# Reshaping a nanobody interface with a DUF3846 protein

The target is a DUF3846 domain-containing protein from Hyphomicrobiales. The site combines largely hydrophobic strands with surrounding loops, one presenting two adjacent acidic residues, and a few helical positions.

Target sequence: MMPGTMIFIDTDGHRDERTLKAAPKLEELQKMVGGYIQLVPLFSRVAHSSGMQKCVVLCNEDGKNLNMPLNREATRLWQLSAGKAPIQDVLVGPIVILFGDPSFMEAL

Starting nanobody: EVQLVESGGGQVETGGSLRLSCQASGSSLSLYSPAWFRQRPGKEREFVATIGRYTGSQTYGSSVKGRFTISRDNAKSTVYLQMNSLKPEDTAVYYCYAGSFTSESWGQGTQVTVSS

Folding the sequences together gives this model.
């Protein structure tokens, strides 16, 4: 069993956190972000109740061209992950944060 | 793991053009979402451009939109940044980036210097 955590953050502030037994499929991730996925660069850590977690974060690869709304919470978390080297950019649309055991992360 | 090497940097006058190339090796570039970042003197690394892995959709930083164009050639495993109408504030080290689900790769950077 490959435990992992998936955190969904929508543009209206709604969050959903799930414990996953297996890595989600590409189709499921694409439905969650509303299109083709893109890795968010330099968003590799997130604070969690279980401590600082090494993660990957996915967004809609076309979100800005589709004029998706600003995701304030995702942007805030992105800047926190960047720490002393902030990115001059924002995230739009819903995003998905994934972290877990090395085997879960490699199955993605 | 993909390895990235940038080239095409150099000195150019204000209003000039340069084309940066980023050659990928070790893995197929088609598995990655490529991007360009830059670091201006005394500044933090900033986003310049990306091209979507699946759709080829192009996104640009506000300071370069309309002047820079990102493109890719998967057959040559190469990502390009065409830089037109260059300004002194574009002086920076330009970094190629490629990300997948589980990894990120960065090039060593290429210097672009725009003189007035």
């Amino acid at each position: 069993m490959m435990p992992g955590t998936m955190i969904f953050i929508d543009t209206d502030g709604h969050r959903d956190e799930r414990t996953l037994k297996a890595a989600p499929k590409l189709e499921e991730l694409q439905k969650m972000v509303g299109g083709y996925i893109q890795l968010v660069p330099l968003f590799s850590r997130v604070a969690h109740s279980s401590g600082m977690q090494k993660c990957v974060v996915l967004c809609n690869e076309d979100g800005k061209n589709l004029n998706m709304p600003l995701n304030r919470e995702a942007t805030r978390l992105w800047q926190l992950s960047a720490g002393k080297a902030p990115i001059q950019d924002v995230l739009v649309g819903p995003i998905v944060i994934l972290f877990g055991d090395p085997s879960f992360m490699e199955a993605l | 793991e993909v390895q990235l090497v940038e080239s095409g940097g150099g000195q150019v006058e204000t209003g000039g053009s340069l084309r940066l190339s980023c050659q990928a090796s070790g893995s197929s570039l088609s598995l990655y979402s490529p991007a360009w970042f830059r670091q201006r003197p005394g500044k933090e690394r900033e986003f310049v451009a990306t091209i979507g892995r699946y759709t080829g959709s192009q996104t640009y930083g506000s300071s370069v939109k309309g002047r820079f164009t990102i493109s890719r050639d998967n057959a040559k495993s190469t990502v390009y940044l065409q830089m037109n109408s260059l300004k002194p504030e574009d002086t920076a080290v330009y970094y190629c980036y490629a990300g997948s689900f589980t990894s990120e790769s960065w090039g060593q950077g290429t210097q672009v210097t725009v003189s007035s």

All structures and outcomes here are computed predictions, plausible but unmeasured. Numbering runs sequentially along each chain, and each round modifies the template, the best design so far.

## Round 1: Ser33Tyr/Thr55Tyr

In CDR1, Ser33 grazes target Gln38. In CDR2, Thr55 rests against target Tyr36 and makes a backbone hydrogen bond to Glu61. The double variant is predicted to perform better than the starting design and becomes the template.

Tyr33 lies against target Gln38 and Leu39, while Tyr55 keeps the threonine's contacts and adds packing against target Glu61 and Asp62. The rings probably bury more surface, though neither can be credited separately.

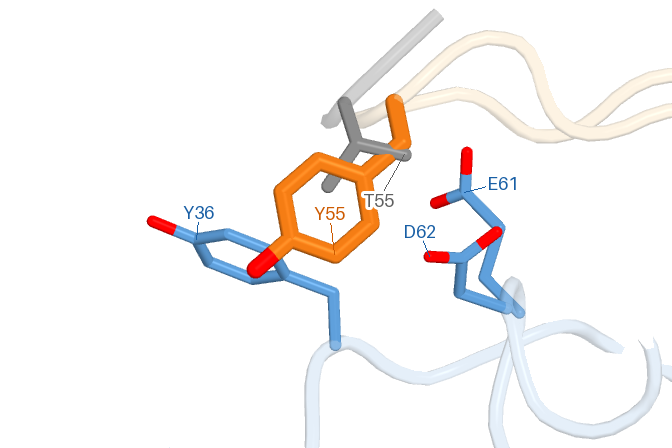
Thr55Tyr, with the old side chain gray, the new one orange, and target Tyr36, Glu61 and Asp62 blue. These views use one predicted model apiece and draw its polar contacts as dashes; the text counts only contacts that most of the models share.

## Round 2: Ile51Leu

Ile51, in CDR2, only brushes target Gln38. The replacement compromises predicted affinity, so isoleucine stays.

Leucine's contact is equally marginal, but framework contacts with target Pro86 and Gln88 disappear. The altered branching may shift how the nanobody sits.

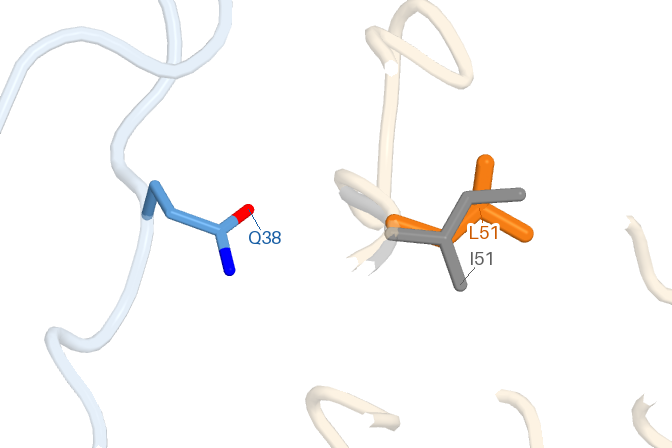
Ile51Leu beside target Gln38.

## Round 3: Tyr33Asp

The template's Tyr33 leans on target Gln38 and Leu39. For modelled binding, aspartate is beneficial, and it is carried forward.

Asp33 still meets target Gln38 and now hydrogen-bonds to the Leu39 backbone, while framework Phe47 picks up target Ile87. This strand seems to reward a well-placed hydrogen-bond acceptor more than bulk.

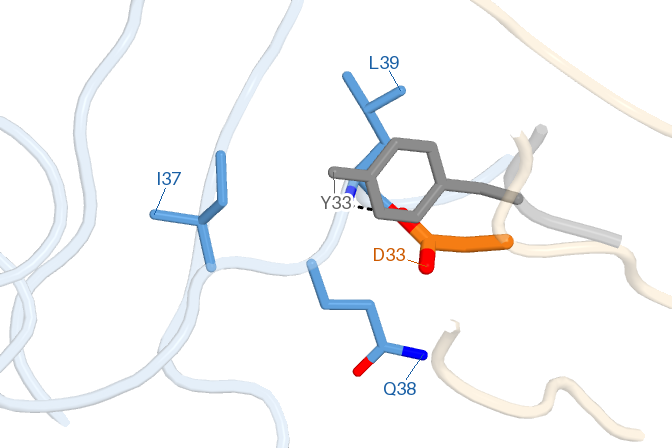
Tyr33Asp with target Ile37, Gln38 and Leu39.

## Round 4: Thr50Ile

Thr50, in CDR2, sits just within reach of target Gln38 and Pro41. With isoleucine, binding drops in the model, and the template stands.

Ile50 packs against both residues, but binder Phe47 loses target Ile87. Extra bulk here may disturb the neighboring framework's fit.

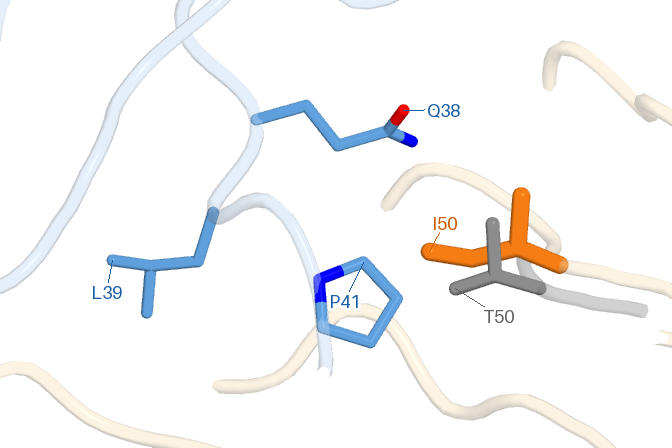
Thr50Ile with target Gln38, Leu39 and Pro41.

## Round 5: Tyr54Ser

Tyr54, in CDR2, contacts target Tyr36 and Ile37, and its backbone bonds to Glu61. The serine variant is predicted to perform far worse than the template.

The model cannot place it reliably. Serine may be too short to supply the packing that steadies this loop.

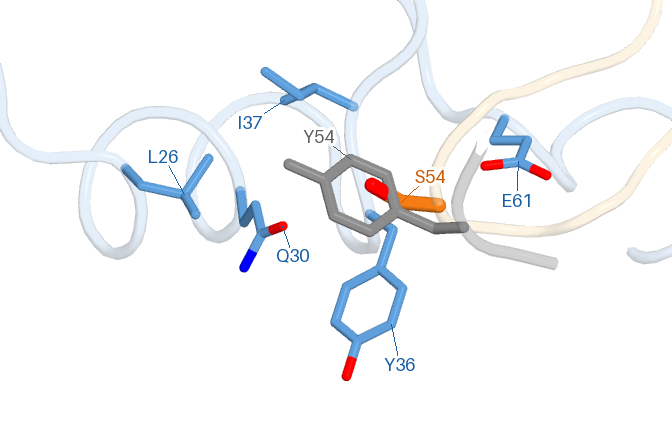
Tyr54Ser laid onto the template's pose, near target Tyr36, Ile37 and Glu61.

## Round 6: Gly99Leu/Ser100Tyr

Both CDR3 residues skim target Leu39, and Ser100 also brushes target Val56. Together, the replacements severely compromise predicted affinity.

Leu99 packs against target Leu39, which Tyr100 hardly reaches, and framework contacts with target Pro86, Ile87 and Gln88 are lost. The combined bulk may tilt the nanobody away from that loop.

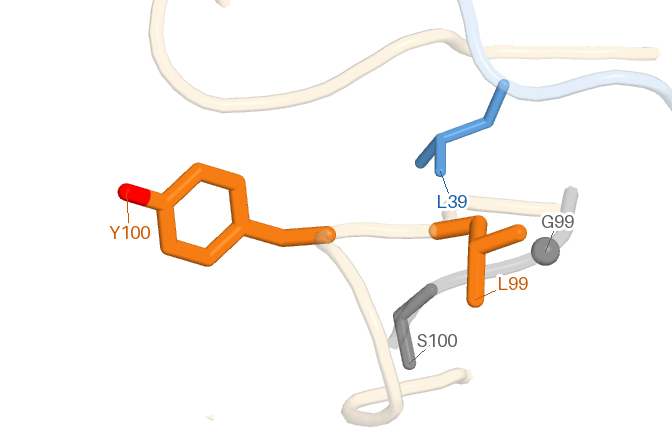
Gly99Leu/Ser100Tyr beside target Leu39.

## Round 7: Gly99Arg

Lacking a side chain, binder Gly99 offers target Leu39 very little. Arginine proves beneficial for computed binding and joins the template.

Arg99 lies against target Leu39 and hydrogen-bonds to Ser44 and the Cys55 backbone. Its aliphatic stem and polar tip appear to suit a hydrophobic patch bordered by acceptors.

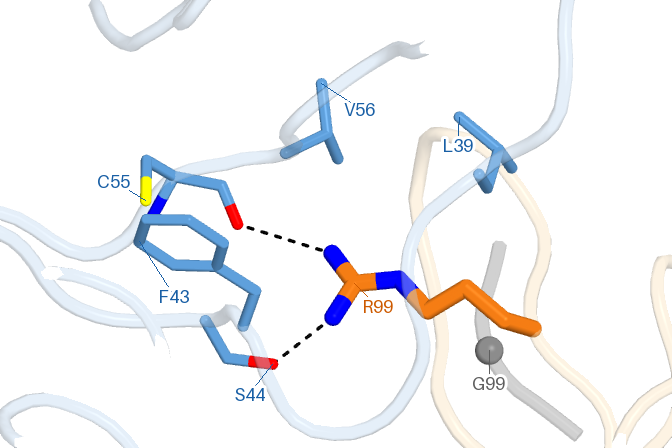
Gly99Arg with target Leu39, Ser44 and Cys55.

## Round 8: Gly52Leu/Tyr55Val

In CDR2, Gly52 lightly touches target Gln38 and Glu61, while Tyr55 spans target Tyr36, Glu61 and Asp62. With both replaced, modelled binding drops sharply.

No dependable pose emerges. Crowding by leucine, loss of the aromatic ring, or both could be responsible.

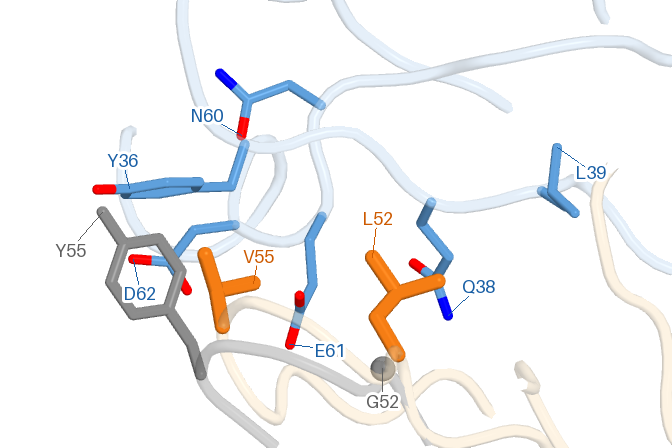
Gly52Leu/Tyr55Val laid onto the template's pose, near target Tyr36, Gln38, Glu61 and Asp62.

## Round 9: Tyr54Lys

Binder Tyr54 now rests on target Tyr36, its backbone still bonded to Glu61. The lysine variant is predicted to perform on par with the template, which keeps tyrosine.

Lys54 preserves both contacts. Its methylene chain probably stands in for the ring, suggesting that reach matters more than aromaticity.

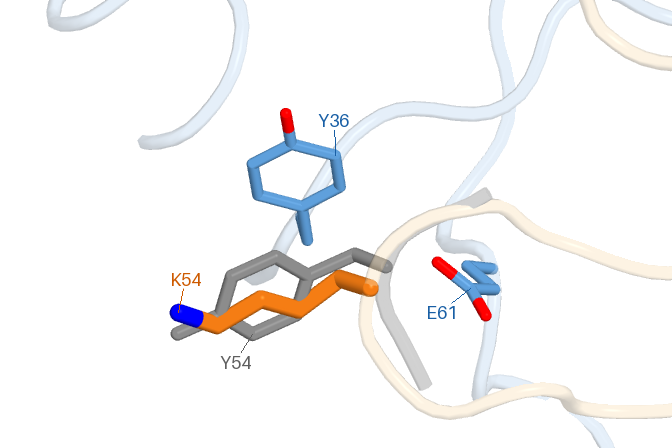
Tyr54Lys with target Tyr36 and Glu61.

## Round 10: Tyr54Ser

Serine again replaces the binder ring lying against target Tyr36, now in a template carrying Arg99. The replacement severely compromises expected affinity.

Placement is once more uncertain. Serine has the same backbone groups as tyrosine and lysine, so the bond to target Glu61 may depend on support from a long side chain.

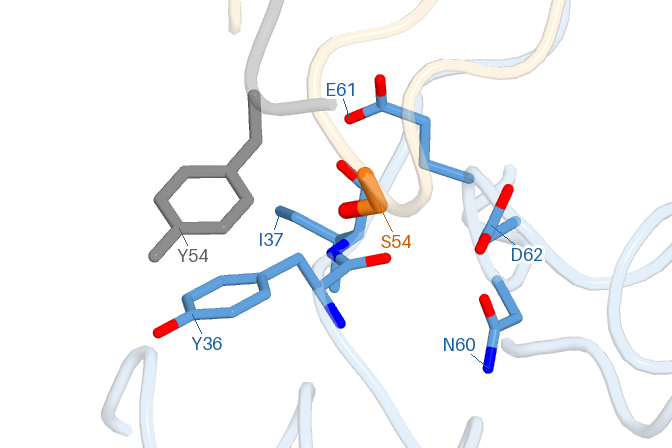
Tyr54Ser laid onto the template's pose, near target Tyr36, Glu61 and Asp62.

## Round 11: Asp33Glu/Phe101Val

Binder Asp33 bonds to the backbone of target Leu39, while Phe101, in CDR3, nestles among target Ile37, Leu39, Val56, Leu58 and Leu108. For predicted binding, the pair is very harmful.

The model finds no convincing arrangement. Valine may underfill the hydrophobic cluster and glutamate may overshoot the backbone, but their effects cannot be separated.

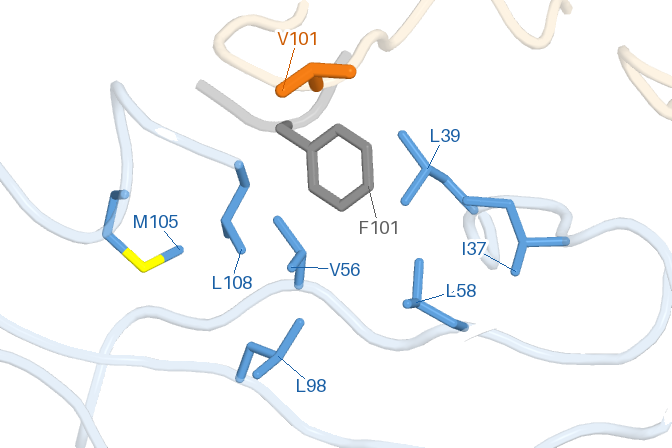
Phe101Val laid onto the template's pose, among target Ile37, Leu39, Val56, Leu58 and Leu108.

## Round 12: Arg99Leu

Binder Arg99 engages target Leu39, Ser44 and Cys55. With leucine, computed binding falls, so arginine stays.

Leu99 retains the packing against target Leu39 but cannot make either hydrogen bond, and binder Asp33 and Phe47 also lose contacts. Arginine's polar tip therefore probably contributes to its advantage.

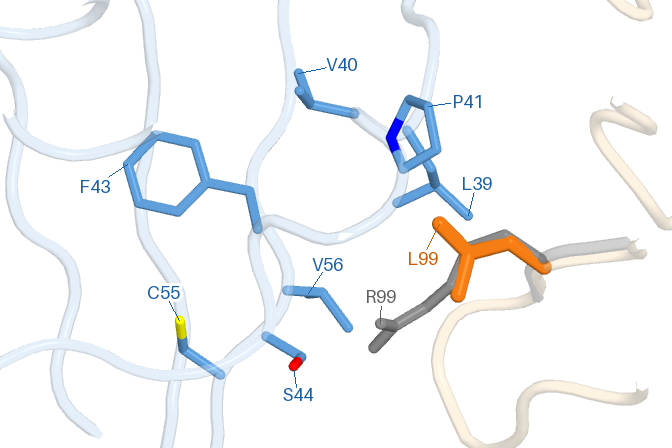
Arg99Leu with target Leu39, Ser44 and Cys55.

## Round 13: Gly52Asn

Binder Gly52 makes only glancing contact with target Gln38 and Glu61. The asparagine variant is predicted to perform far worse than the template.

Its pose is too uncertain to interpret. The loop may need glycine's small size or backbone freedom, which would also fit the Gly52Leu/Tyr55Val result.

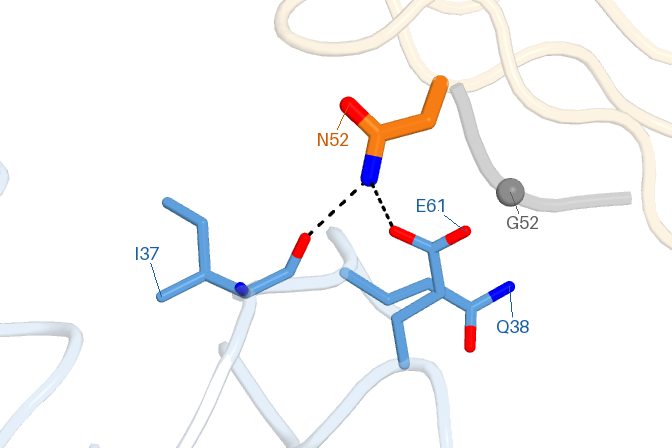
Gly52Asn with target Ile37, Gln38 and Glu61.

## Round 14: Asp33Asn/Ser57Gly

Binder Asp33 meets target Gln38 and Leu39, while Ser57, in CDR2, hydrogen-bonds to target Asp62 and, through its backbone, Glu61. The replacements greatly weaken predicted affinity.

No trustworthy complex results. Glycine removes a hydroxyl and may loosen the loop, while asparagine removes a charge, and either could matter.

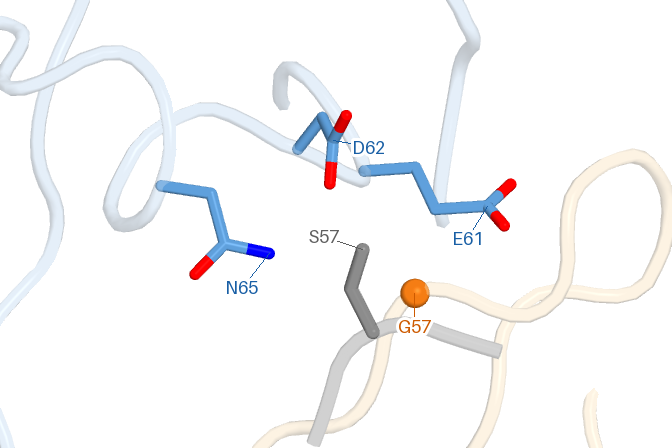
Ser57Gly with target Glu61, Asp62 and Asn65.

## Round 15: Ser57Lys

Binder Ser57 faces the target's acidic Glu61 and Asp62, bonding to both. For modelled binding, lysine is very harmful.

Lys57 keeps the contacts with target Glu61 and reaches Asn65, but the Asp62 hydrogen bond goes, as do some contacts of binder Asp33 and Phe47. A short, well-placed hydroxyl apparently counts for more here than complementary charge.

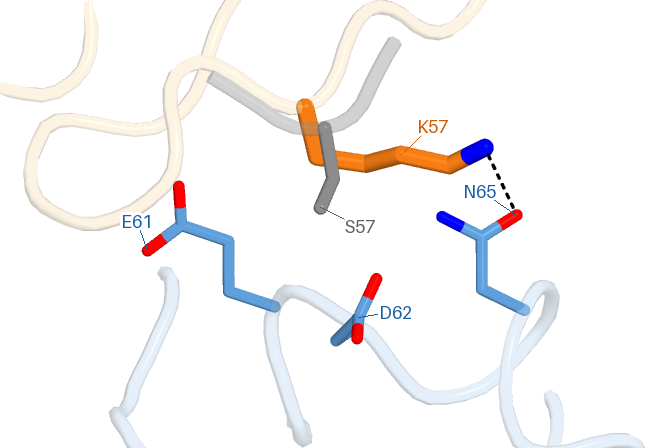
Ser57Lys with target Glu61, Asp62 and Asn65.

## Round 16: Tyr54Asp/Gly56Leu

Both CDR2 residues bond to target Glu61 through their backbones, and Tyr54 also touches target Tyr36. With both replaced, binding drops steeply in the model.

The variant cannot be positioned with confidence. Aspartate might repel target Glu61 and leucine might distort the turn, but neither is tested alone.

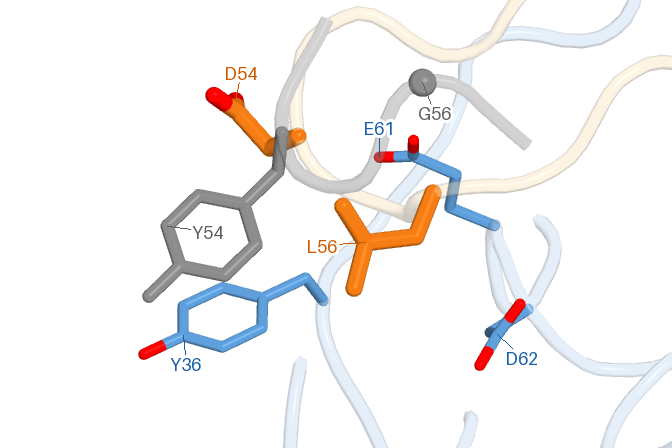
Tyr54Asp/Gly56Leu laid onto the template's pose, near target Tyr36, Glu61 and Asp62.

## What this target wants

The best design carries Ser33Asp/Thr55Tyr/Gly99Arg and is predicted to bind far better than the starting nanobody.

Final sequence: EVQLVESGGGQVETGGSLRLSCQASGSSLSLYDPAWFRQRPGKEREFVATIGRYYGSQTYGSSVKGRFTISRDNAKSTVYLQMNSLKPEDTAVYYCYARSFTSESWGQGTQVTVSS

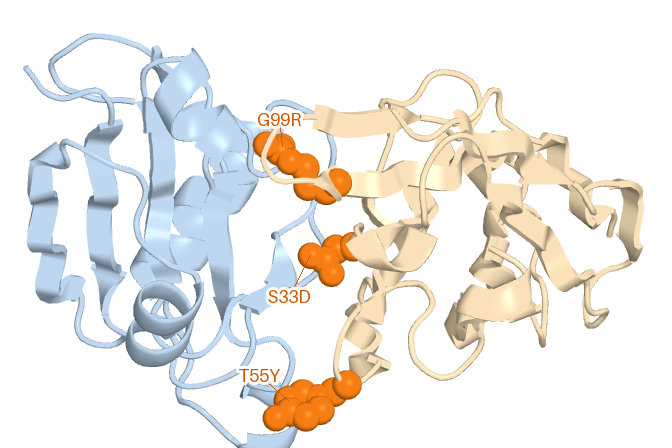
The final complex, with the target pale blue, the binder pale orange, and Ser33Asp/Thr55Tyr/Gly99Arg as orange spheres.

Along the target's strands, the predictions favor binder Asp33, which accepts a backbone hydrogen bond, and Arg99, which combines packing with polar contacts. Binder Phe101 fills the hydrophobic cluster, although its contribution is never isolated.

Around target Tyr36, Glu61 and Asp62, they favor a CDR2 whose backbone cradles the glutamate from positions 54 to 57. That means a long side chain at 54, either tyrosine or lysine, with glycine at 52 and serine at 57. Support for binder Tyr55 and Gly56 comes only from paired replacements.

The predictions discourage serine at binder position 54, lysine at 57, a side chain at 52, and even the modest Thr50Ile and Ile51Leu. Added local packing deserves caution whenever it costs framework contacts with the target loop from Pro86 to Asp89.